# Shaping a minibinder for a PAAR domain

How can a small protein satisfy the hydrogen-bonding groups of an exposed backbone while also fitting the oily and polar side chains around it? A strand edge and its neighbouring loops pose this problem on our target, a PAAR domain-containing protein from Morganellaceae. All structures and outcomes here are computed rather than measured.

Target sequence: MLKNIIRQGDKTSHGGSVLSGDECFQVLGKGVARVNDPVSCPKCGGHQTIVEGTSTTVGTNQQGVALEGMKTSCGAVLIASQTLCQIKIM

Starting binder, 63 residues: MIVEREINGNHFVVDLSDKTSEEIKAIMEEVMDDLKKGKLSEMSIELQLFIYEALEQYLKEYQ

Computed backbone of the complex, before any changes:
């Protein structure tokens, strides 16, 4: 199953946005989002984070990569803004 | 055109199926700009090179 990679700036189903990504790991000029990266949420407010990711990790912090359809701490769904680069999930 | 490569345990897929040659050339410029910034990890560099290879292969098939 192929899923598009989530990046900094991508939207959520609650009208929020992914607030950061890995500066050292980019797809088309934007940092790849990871488990625990912050997410804004106008609907739920407060501090939200990405809570799902791949079992494989990236970067120095060993964080999983966030993919389209994965969830935030308030239950919002991540929406990819690009369709070029994907990860295959087994 | 869909190509895939495993990099550091991640199975990356590059999907060019609905791209025009003009879009491909624009993406190639963006990938080169990203590489010139010089902040990318080794894994990210490998991914950018893989994307660039895929774009070059696409242009060879349509030129």
């Amino acid at each position: 199953m192929l899923k598009n990679i989530i990046r900094q700036g991508d939207k959520t189903s609650h009208g929020g946005s992914v607030l950061s990504g890995d500066e050292c790991f980019q797809v088309l000029g934007k940092g790849v989002a990871r488990v625990n990266d912050p997410v804004s949420c106008p609907k739920c407010g407060g501090h939200q984070t990405i809570v799902e990711g791949t079992s494989t990790t990236v970067g120095t912090n060993q964080q999983g990569v966030a993919l389209e359809g994965m969830k935030t701490s308030c239950g919002a769904v991540l929406i990819a803004s690009q369709t070029l680069c994907q990860i295959k999930i087994m | 055109m869909i190509v895939e490569r495993e990099i550091n345990g991640n199975h990356f897929v590059v999907d060019l199926s609905d791209k025009t040659s003009e879009e491909i050339k624009a993406i190639m410029e963006e990938v080169m700009d990203d590489l010139k910034k010089g902040k990318l990890s080794e894994m990210s560099i490998e991914l950018q090179l893989f994307i660039y290879e895929a774009l070059e292969q696409y242009l060879k098939e349509y030129q």

The binder's second strand pairs with target residues Leu84 to Lys88, while its helices and their connecting loop meet target Cys24 to Gly29. Mutations always belong to the binder. Each design is built from and compared with the reference, the best design so far.

## Design 1

What do p.Asp15Leu, p.Glu30Tyr and p.Ser44Leu do to the starting binder?

The predicted effect is negative, so none is kept. Leu15 preserves the strand's backbone bond to target Leu84, and Tyr30 in the first helix reaches target Gly29 as well as Leu28. In the second helix, Leu44 still meets target Phe25 but lacks serine's hydrogen bond to the target Gln26 backbone. Binder Phe12 and Val14 also lose contacts, suggesting that added bulk disturbs the fit.

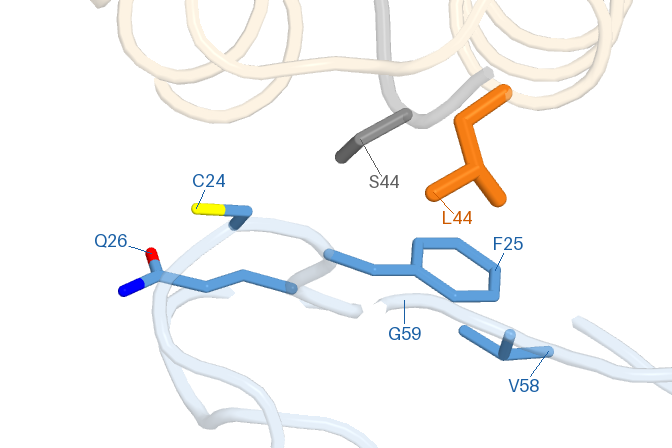
The p.Ser44Leu site, with the old side chain gray, the new one orange, and target Cys24, Phe25, Gln26, Val58 and Gly59 blue. Throughout, dashed lines are the polar contacts of just the one model drawn; the discussion ignores those that don't recur across predictions.

## Design 2

How do p.Ile27Met and p.Glu30Leu, both in the first helix, fare?

This design outperforms the reference in silico and replaces it. Ile27 lay against target Leu84, whereas methionine spans target Leu84 and Leu28. Leu30 offers that same Leu28 a hydrocarbon neighbour in place of an acid. Better coverage of these leucines is a plausible explanation, though neither mutation is tested alone.

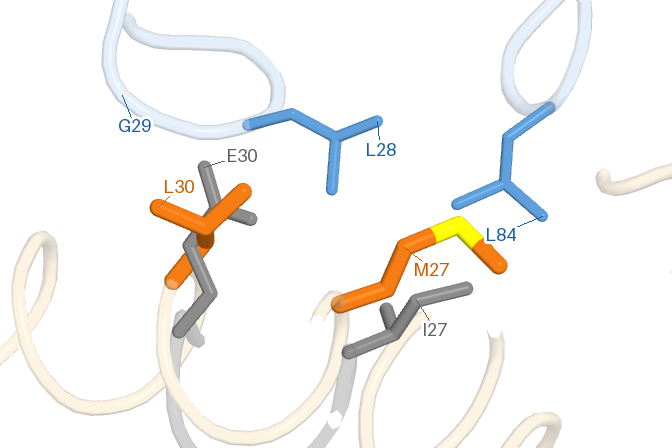
Mutations p.Ile27Met and p.Glu30Leu beside target Leu28, Gly29 and Leu84.

## Design 3

What follows from p.Asp34Arg with p.Ile51Val?

The result is a poorer predicted binder and is discarded. From the first helix, Asp34 touched target Gln26 and hydrogen-bonded to the target Gly29 backbone, while arginine merely rests against Gly29. Binder Lys37 and Lys39 lose polar contacts too. Val51 shortens a second-helix side chain that already scarcely reached target Leu84 and Cys85.

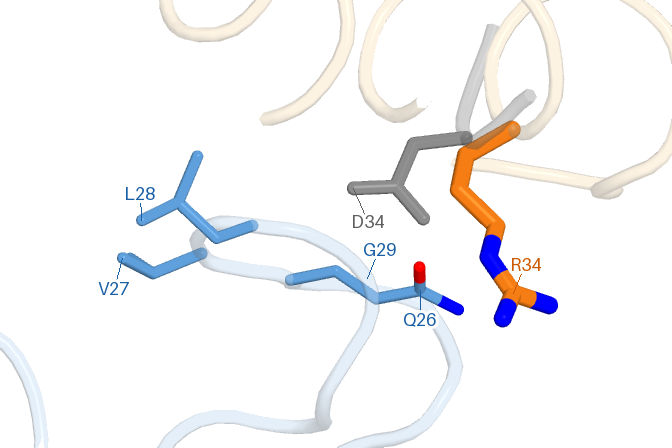
Mutation p.Asp34Arg beside target Gln26 to Gly29.

## Design 4

Does combining p.Asp15Asn and p.Ser44Trp help or hurt?

The predicted effect is strongly negative, and the reference stands. Asn15 maintains the backbone pairing with target Leu84. Trp44 contacts target Phe25 but gives up the bond to target Gln26, and nearby binder Ser41 loses its backbone pairing with target Cys24. The large ring may wedge the surfaces apart.

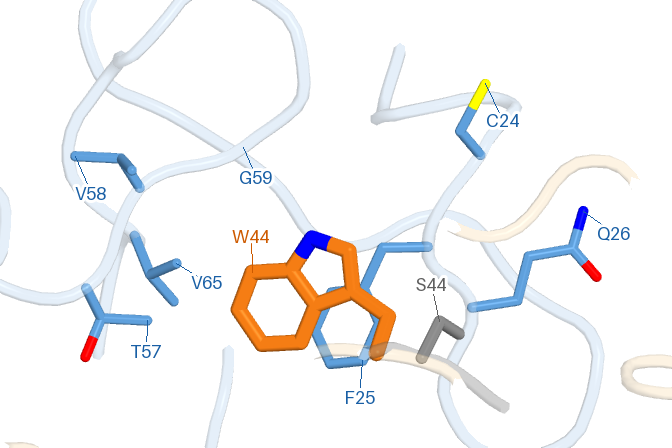
Mutation p.Ser44Trp among target residues including Cys24, Phe25, Gln26 and Val58.

## Design 5

How does a design with p.Leu30Lys and p.Lys39Thr compare?

It is expected to be a weaker binder and is dropped. Lys30 still touches target Leu28 but brings charge to an oily contact. In the binder loop, Thr39 forfeits lysine's salt bridge to target Glu23. Either change could contribute.

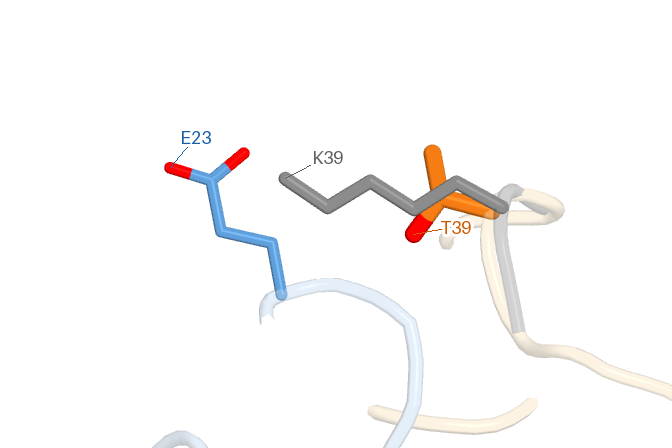
Mutation p.Lys39Thr near target Glu23.

## Design 6

What happens when p.Asp15Asn is paired with p.Ser44Gly?

Predicted binding is about the same, so neither is adopted. Asn15 keeps its backbone bond to target Leu84, while Gly44 loses the bond to target Gln26 and only grazes Phe25. Design 4 differs solely at position 44, so its large penalty traces to tryptophan, probably through bulk rather than the missing hydroxyl.

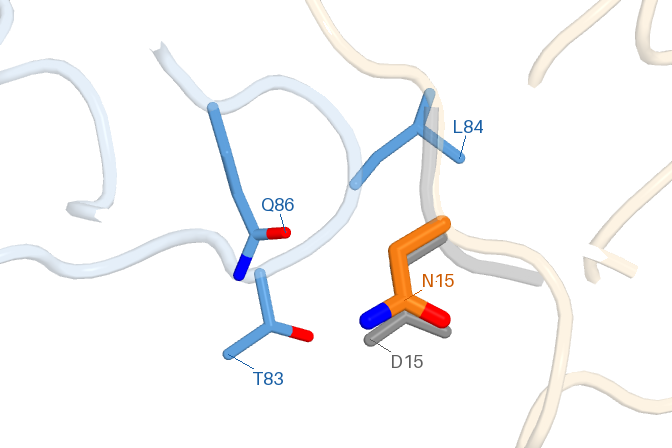
Mutation p.Asp15Asn with target Thr83, Leu84 and Gln86.

## Design 7

Where do p.Lys19Thr and p.Ser44Trp lead?

This design underperforms badly in silico and is set aside. Thr19, in a loop, loses lysine's hydrogen bond to target Thr83. Trp44 reaches target Val58 as well as Phe25, but binder Phe12 loses that Phe25 contact and binder Leu40 leaves target Gln26. Crowding at position 44 again seems likely.

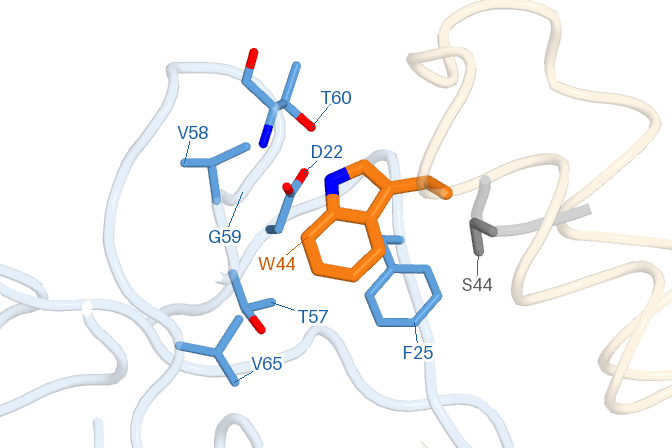
Mutation p.Ser44Trp with target residues including Phe25, Val58 and Gly59.

## Design 8

What is the joint effect of p.His11Asn, p.Phe12Tyr and p.Lys39Asp?

The predicted effect is neutral, leaving the reference in place. On the strand, Asn11 retains the backbone bond to target Lys88 without histidine's packing, and Tyr12 meets target Ile5, Phe25 and Ile87 as phenylalanine did. The salt bridge from position 39 to target Glu23 disappears, perhaps offset by one between binder Glu4 and target Lys88.

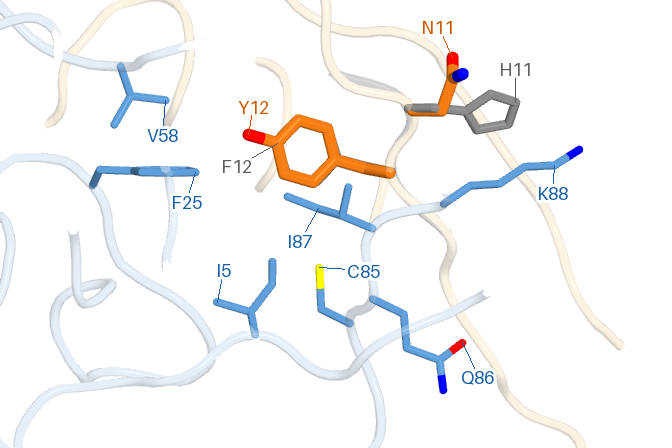
Mutations p.Phe12Tyr and p.His11Asn near target Ile5, Phe25, Ile87 and Lys88.

## Design 9

How does the binder respond to p.Phe12Leu, p.Val13His and p.Met43Trp?

It becomes a far poorer predicted binder, and all three are rejected. Leu12 holds target Ile87 but no longer reaches target Ile5 or Phe25. His13 keeps the backbone bond to target Gln86 but loses valine's packing there. Trp43, in the second helix, adds target Gly59 to methionine's contacts. Thinner packing along the strand may be responsible, although tryptophan's bulk cannot be excluded.

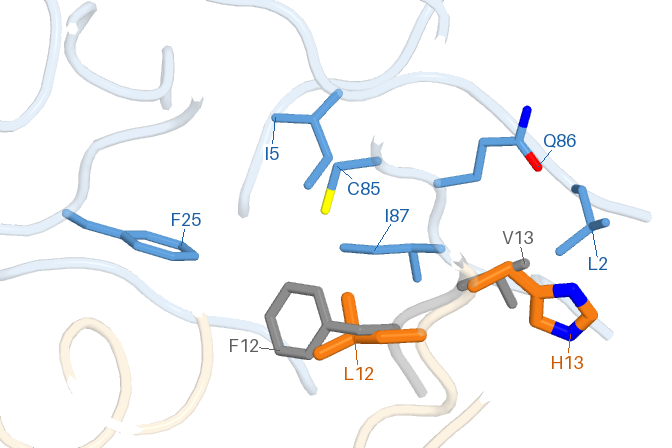
Mutations p.Val13His and p.Phe12Leu near target Leu2, Ile5, Phe25, Gln86 and Ile87.

## Design 10

What about p.Phe12Tyr together with p.Asp34Pro?

The design matches the reference in silico and is not kept. Tyr12 again preserves the aromatic contacts. Pro34 stays against target Gln26 without aspartate's bond to target Gly29, so that bond appears dispensable here, or is offset by new packing from binder Ile51 and Leu55.

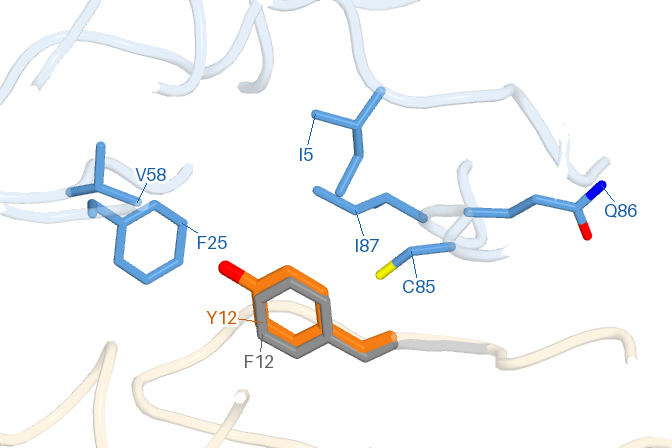
Mutation p.Phe12Tyr among target residues including Ile5, Phe25 and Ile87.

## Design 11

Does combining p.Lys39Thr and p.Ile51Met help or hurt?

The predicted effect is positive, making this the new reference. Thr39 exchanges the salt bridge with target Glu23 for a bond to its backbone. Met51 settles against target Cys85, which isoleucine only brushed, and binder Leu55 gains target Leu84. Methionine's flexible reach is an appealing explanation, but the mutations are not separated.

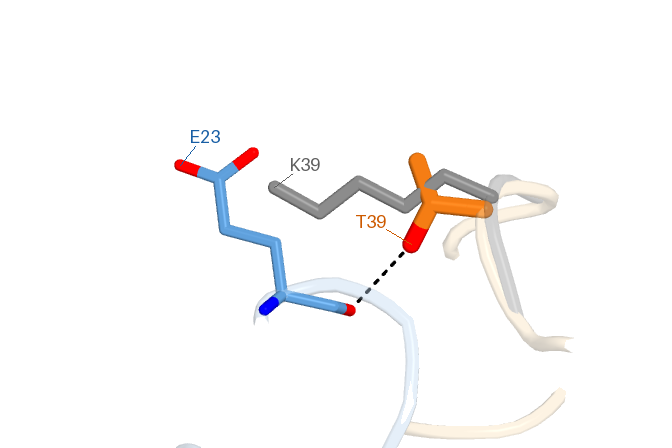
Mutation p.Lys39Thr beside target Glu23.

## Design 12

What do the strand mutations p.Asn10Glu and p.His11Pro do?

Expected binding hardly changes, and the reference stays. Glu10 keeps the hydrogen bond to target Thr56 and adds packing there and at target Ile87. Pro11 retains the backbone bond to target Lys88, presumably through its carbonyl, since proline has no amide hydrogen.

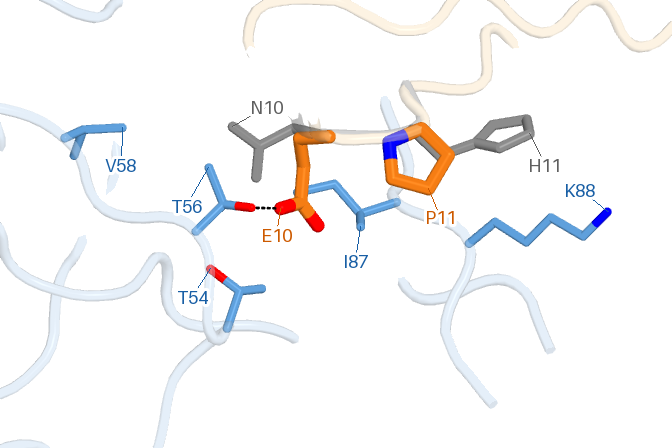
Mutations p.Asn10Glu and p.His11Pro near target Thr56, Ile87 and Lys88.

## Design 13

How do p.His11Glu and p.Met27Ile fare?

The pair underperforms in silico and is dropped. Glu11 keeps histidine's contacts with target Lys88 but forms no salt bridge of its own. Ile27 retains target Leu84 and loses target Leu28, which supports, without proving, the value of methionine's longer reach.

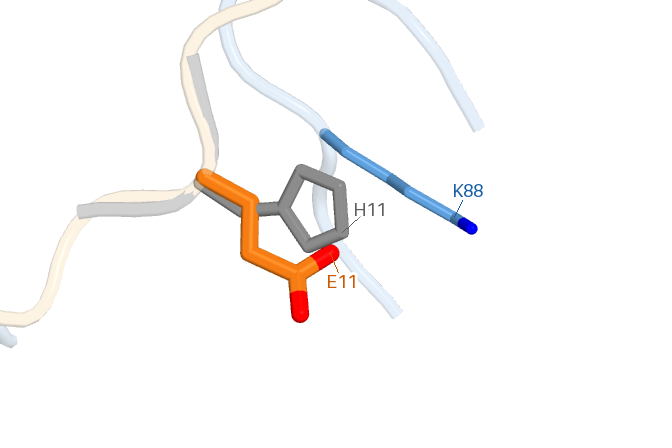
Mutation p.His11Glu beside target Lys88.

## Design 14

What follows from p.His11Pro, p.Asp15Asn and p.Gln48Asn?

This design is expected to be a stronger binder and becomes the reference. Pro11 contacts target Ile87 as well as Lys88. Asn15 adds packing and a hydrogen bond with target Gln86, while the shorter Asn48 in the second helix still bonds to the target Gln26 backbone. Binder Ile2 and Glu4 also engage target Leu2 and Lys88, respectively. Pro11 and Asn15 each appeared in neutral designs, so the gain may come from Asn48 or from the combination.

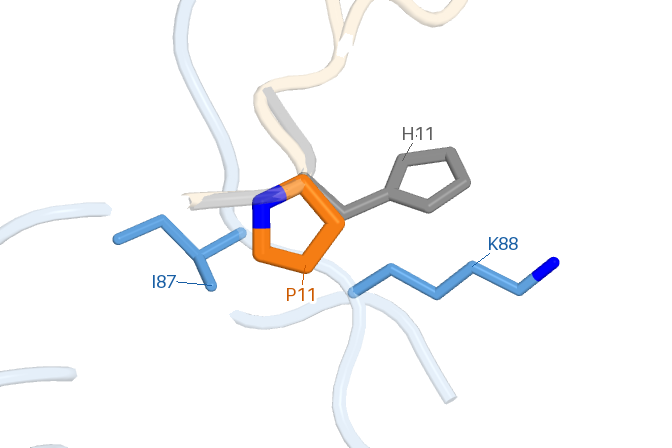
Mutation p.His11Pro with target Ile87 and Lys88.

## Design 15

Where do p.Val13Glu and p.Met51Phe lead?

They give a much poorer predicted binder, and neither is retained. Glu13 places a charge by oily target Leu2 and loses packing with target Gln86. Phe51 adds target Val27 and Leu84 to the Cys85 contact, yet binder Ile2 and Glu4 disengage. The acid, the rigid ring or both may shift the fit.

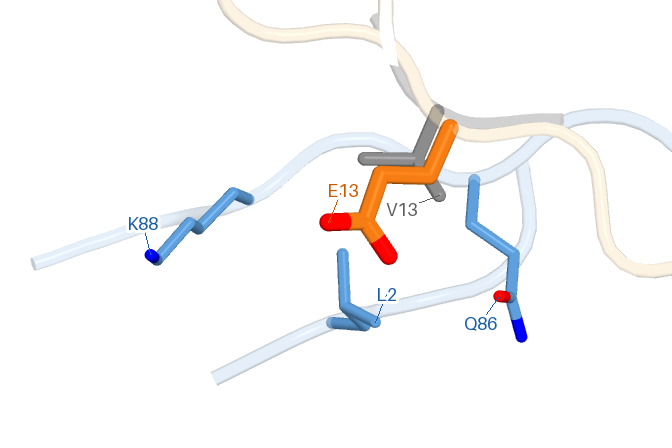
Mutation p.Val13Glu near target Leu2, Gln86 and Lys88.

## Design 16

How does a design with p.Leu16Phe and p.Ile24Ala compare?

It is roughly level in silico, so the reference holds. In the loop after the strand, Phe16 rests against target Leu84, which leucine hardly reached, but no net gain follows. Position 24, in the first helix, makes no lasting target contact with either side chain.

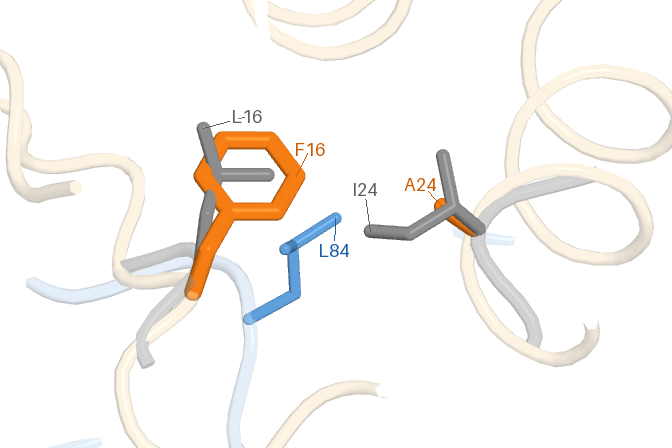
Mutations p.Leu16Phe and p.Ile24Ala with target Leu84.

## Design 17

What is the joint effect of p.Asn10Glu, p.Ser41Asp and p.Ser44Ala?

The predicted effect is negligible, and none is carried forward. Glu10 again adds packing at target Thr56 and Ile87. Asp41 preserves backbone pairing with target Cys24 but loses serine's additional bond and approaches the like-charged target Asp22. Ala44 fits against target Phe25 without bonding to Gln26. Gains and losses may cancel.

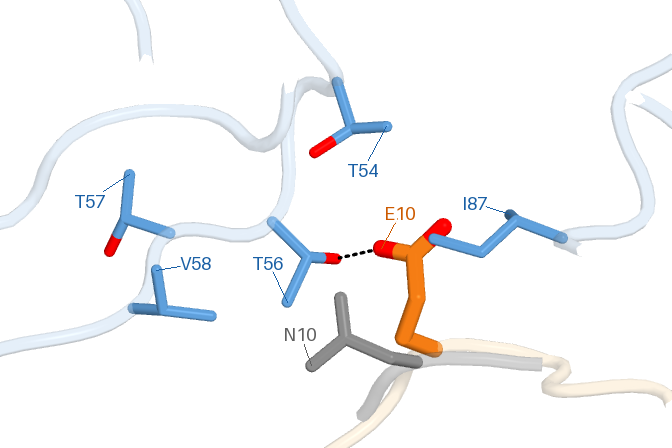
Mutation p.Asn10Glu among target residues including Thr56, Val58 and Ile87.

## Design 18

How does the binder respond to p.Glu4Gln, p.Val31Tyr and p.Leu55Met?

It is expected to be a far weaker binder, so the reference remains. Gln4, on the first strand, loses the salt bridge to target Lys88, and Met55, in the second helix, largely withdraws from target Leu84. Tyr31, in the first helix, covers target Leu28 and Gly29 where valine made little contact, but may displace binder Met27, which loses its hold on that leucine.

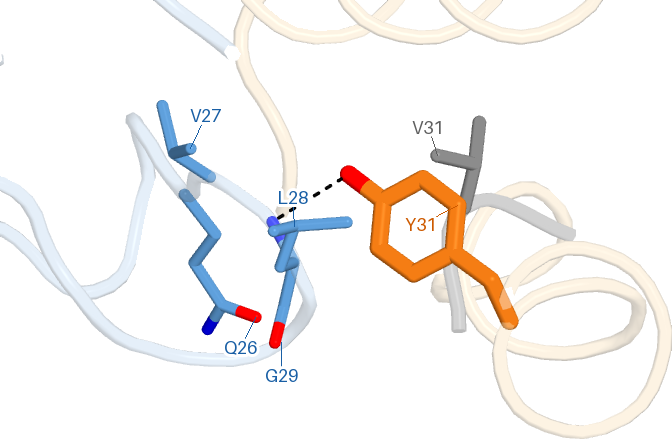
Mutation p.Val31Tyr beside target Gln26 to Gly29.

## Design 19

What do p.Ile45Gln and p.Glu56Leu in the second helix do?

Predicted binding is essentially unchanged, and neither is kept. Neither position contacts the target consistently before or after mutation, which probably explains the indifference.

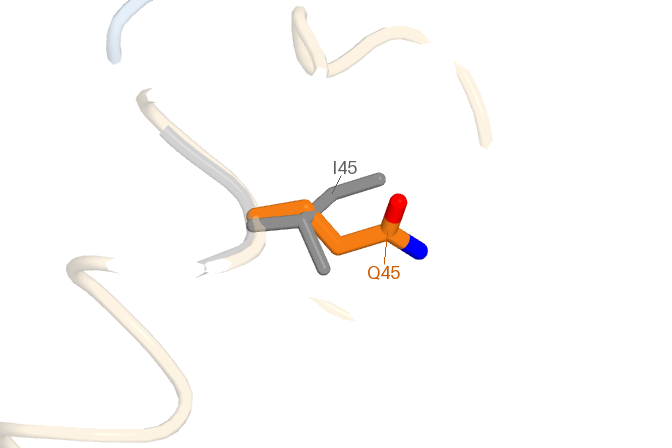
Mutation p.Ile45Gln, with no target residue close enough to draw.

## What the target asks of a binder

Design 14 is the best overall, a far better predicted binder than the start, with a confidently modelled interface. It carries p.His11Pro, p.Asp15Asn, p.Ile27Met, p.Glu30Leu, p.Lys39Thr, p.Gln48Asn and p.Ile51Met.

Final sequence: MIVEREINGNPFVVNLSDKTSEEIKAMMELVMDDLKKGTLSEMSIELNLFMYEALEQYLKEYQ

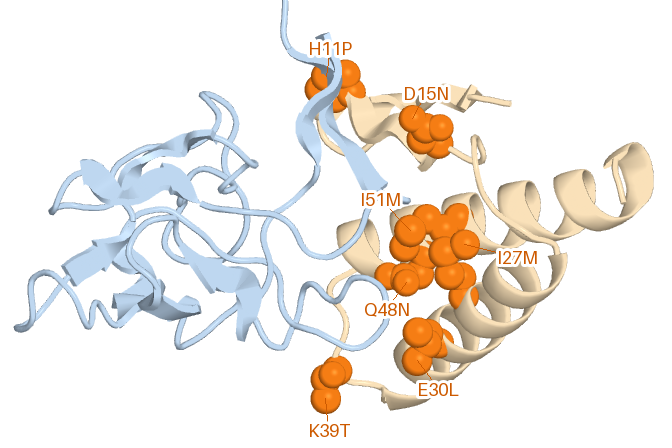
The final complex, with the target pale blue, the binder pale orange and side chains that differ from the start as orange spheres.

The predictions favor a binder strand whose positions 11, 13 and 15 pair with the backbone of target Lys88, Gln86 and Leu84. Along it, they favor an aromatic ring at 12 facing target Ile5, Phe25 and Ile87, and valine at 13. Binder Pro11 and Asn15 suit this edge in combination with Asn48, which bonds to target Gln26, while binder Glu4 complements target Lys88.

From the helices, the favored side chains are nonpolar and adaptable: Met27 and Leu30 over target Leu28, Met51 at target Cys85 and Leu55 at target Leu84. Binder Ser41 pairs with target Cys24, and position 44 should stay small beside target Phe25.

The clearest thing to avoid is bulk at 44. With less certainty, because the mutations came in groups, the predictions also disfavor leucine at 12, histidine or glutamate at 13, charge at 30, arginine at 34 and large rings at 31 or 51, even where those rings add contacts.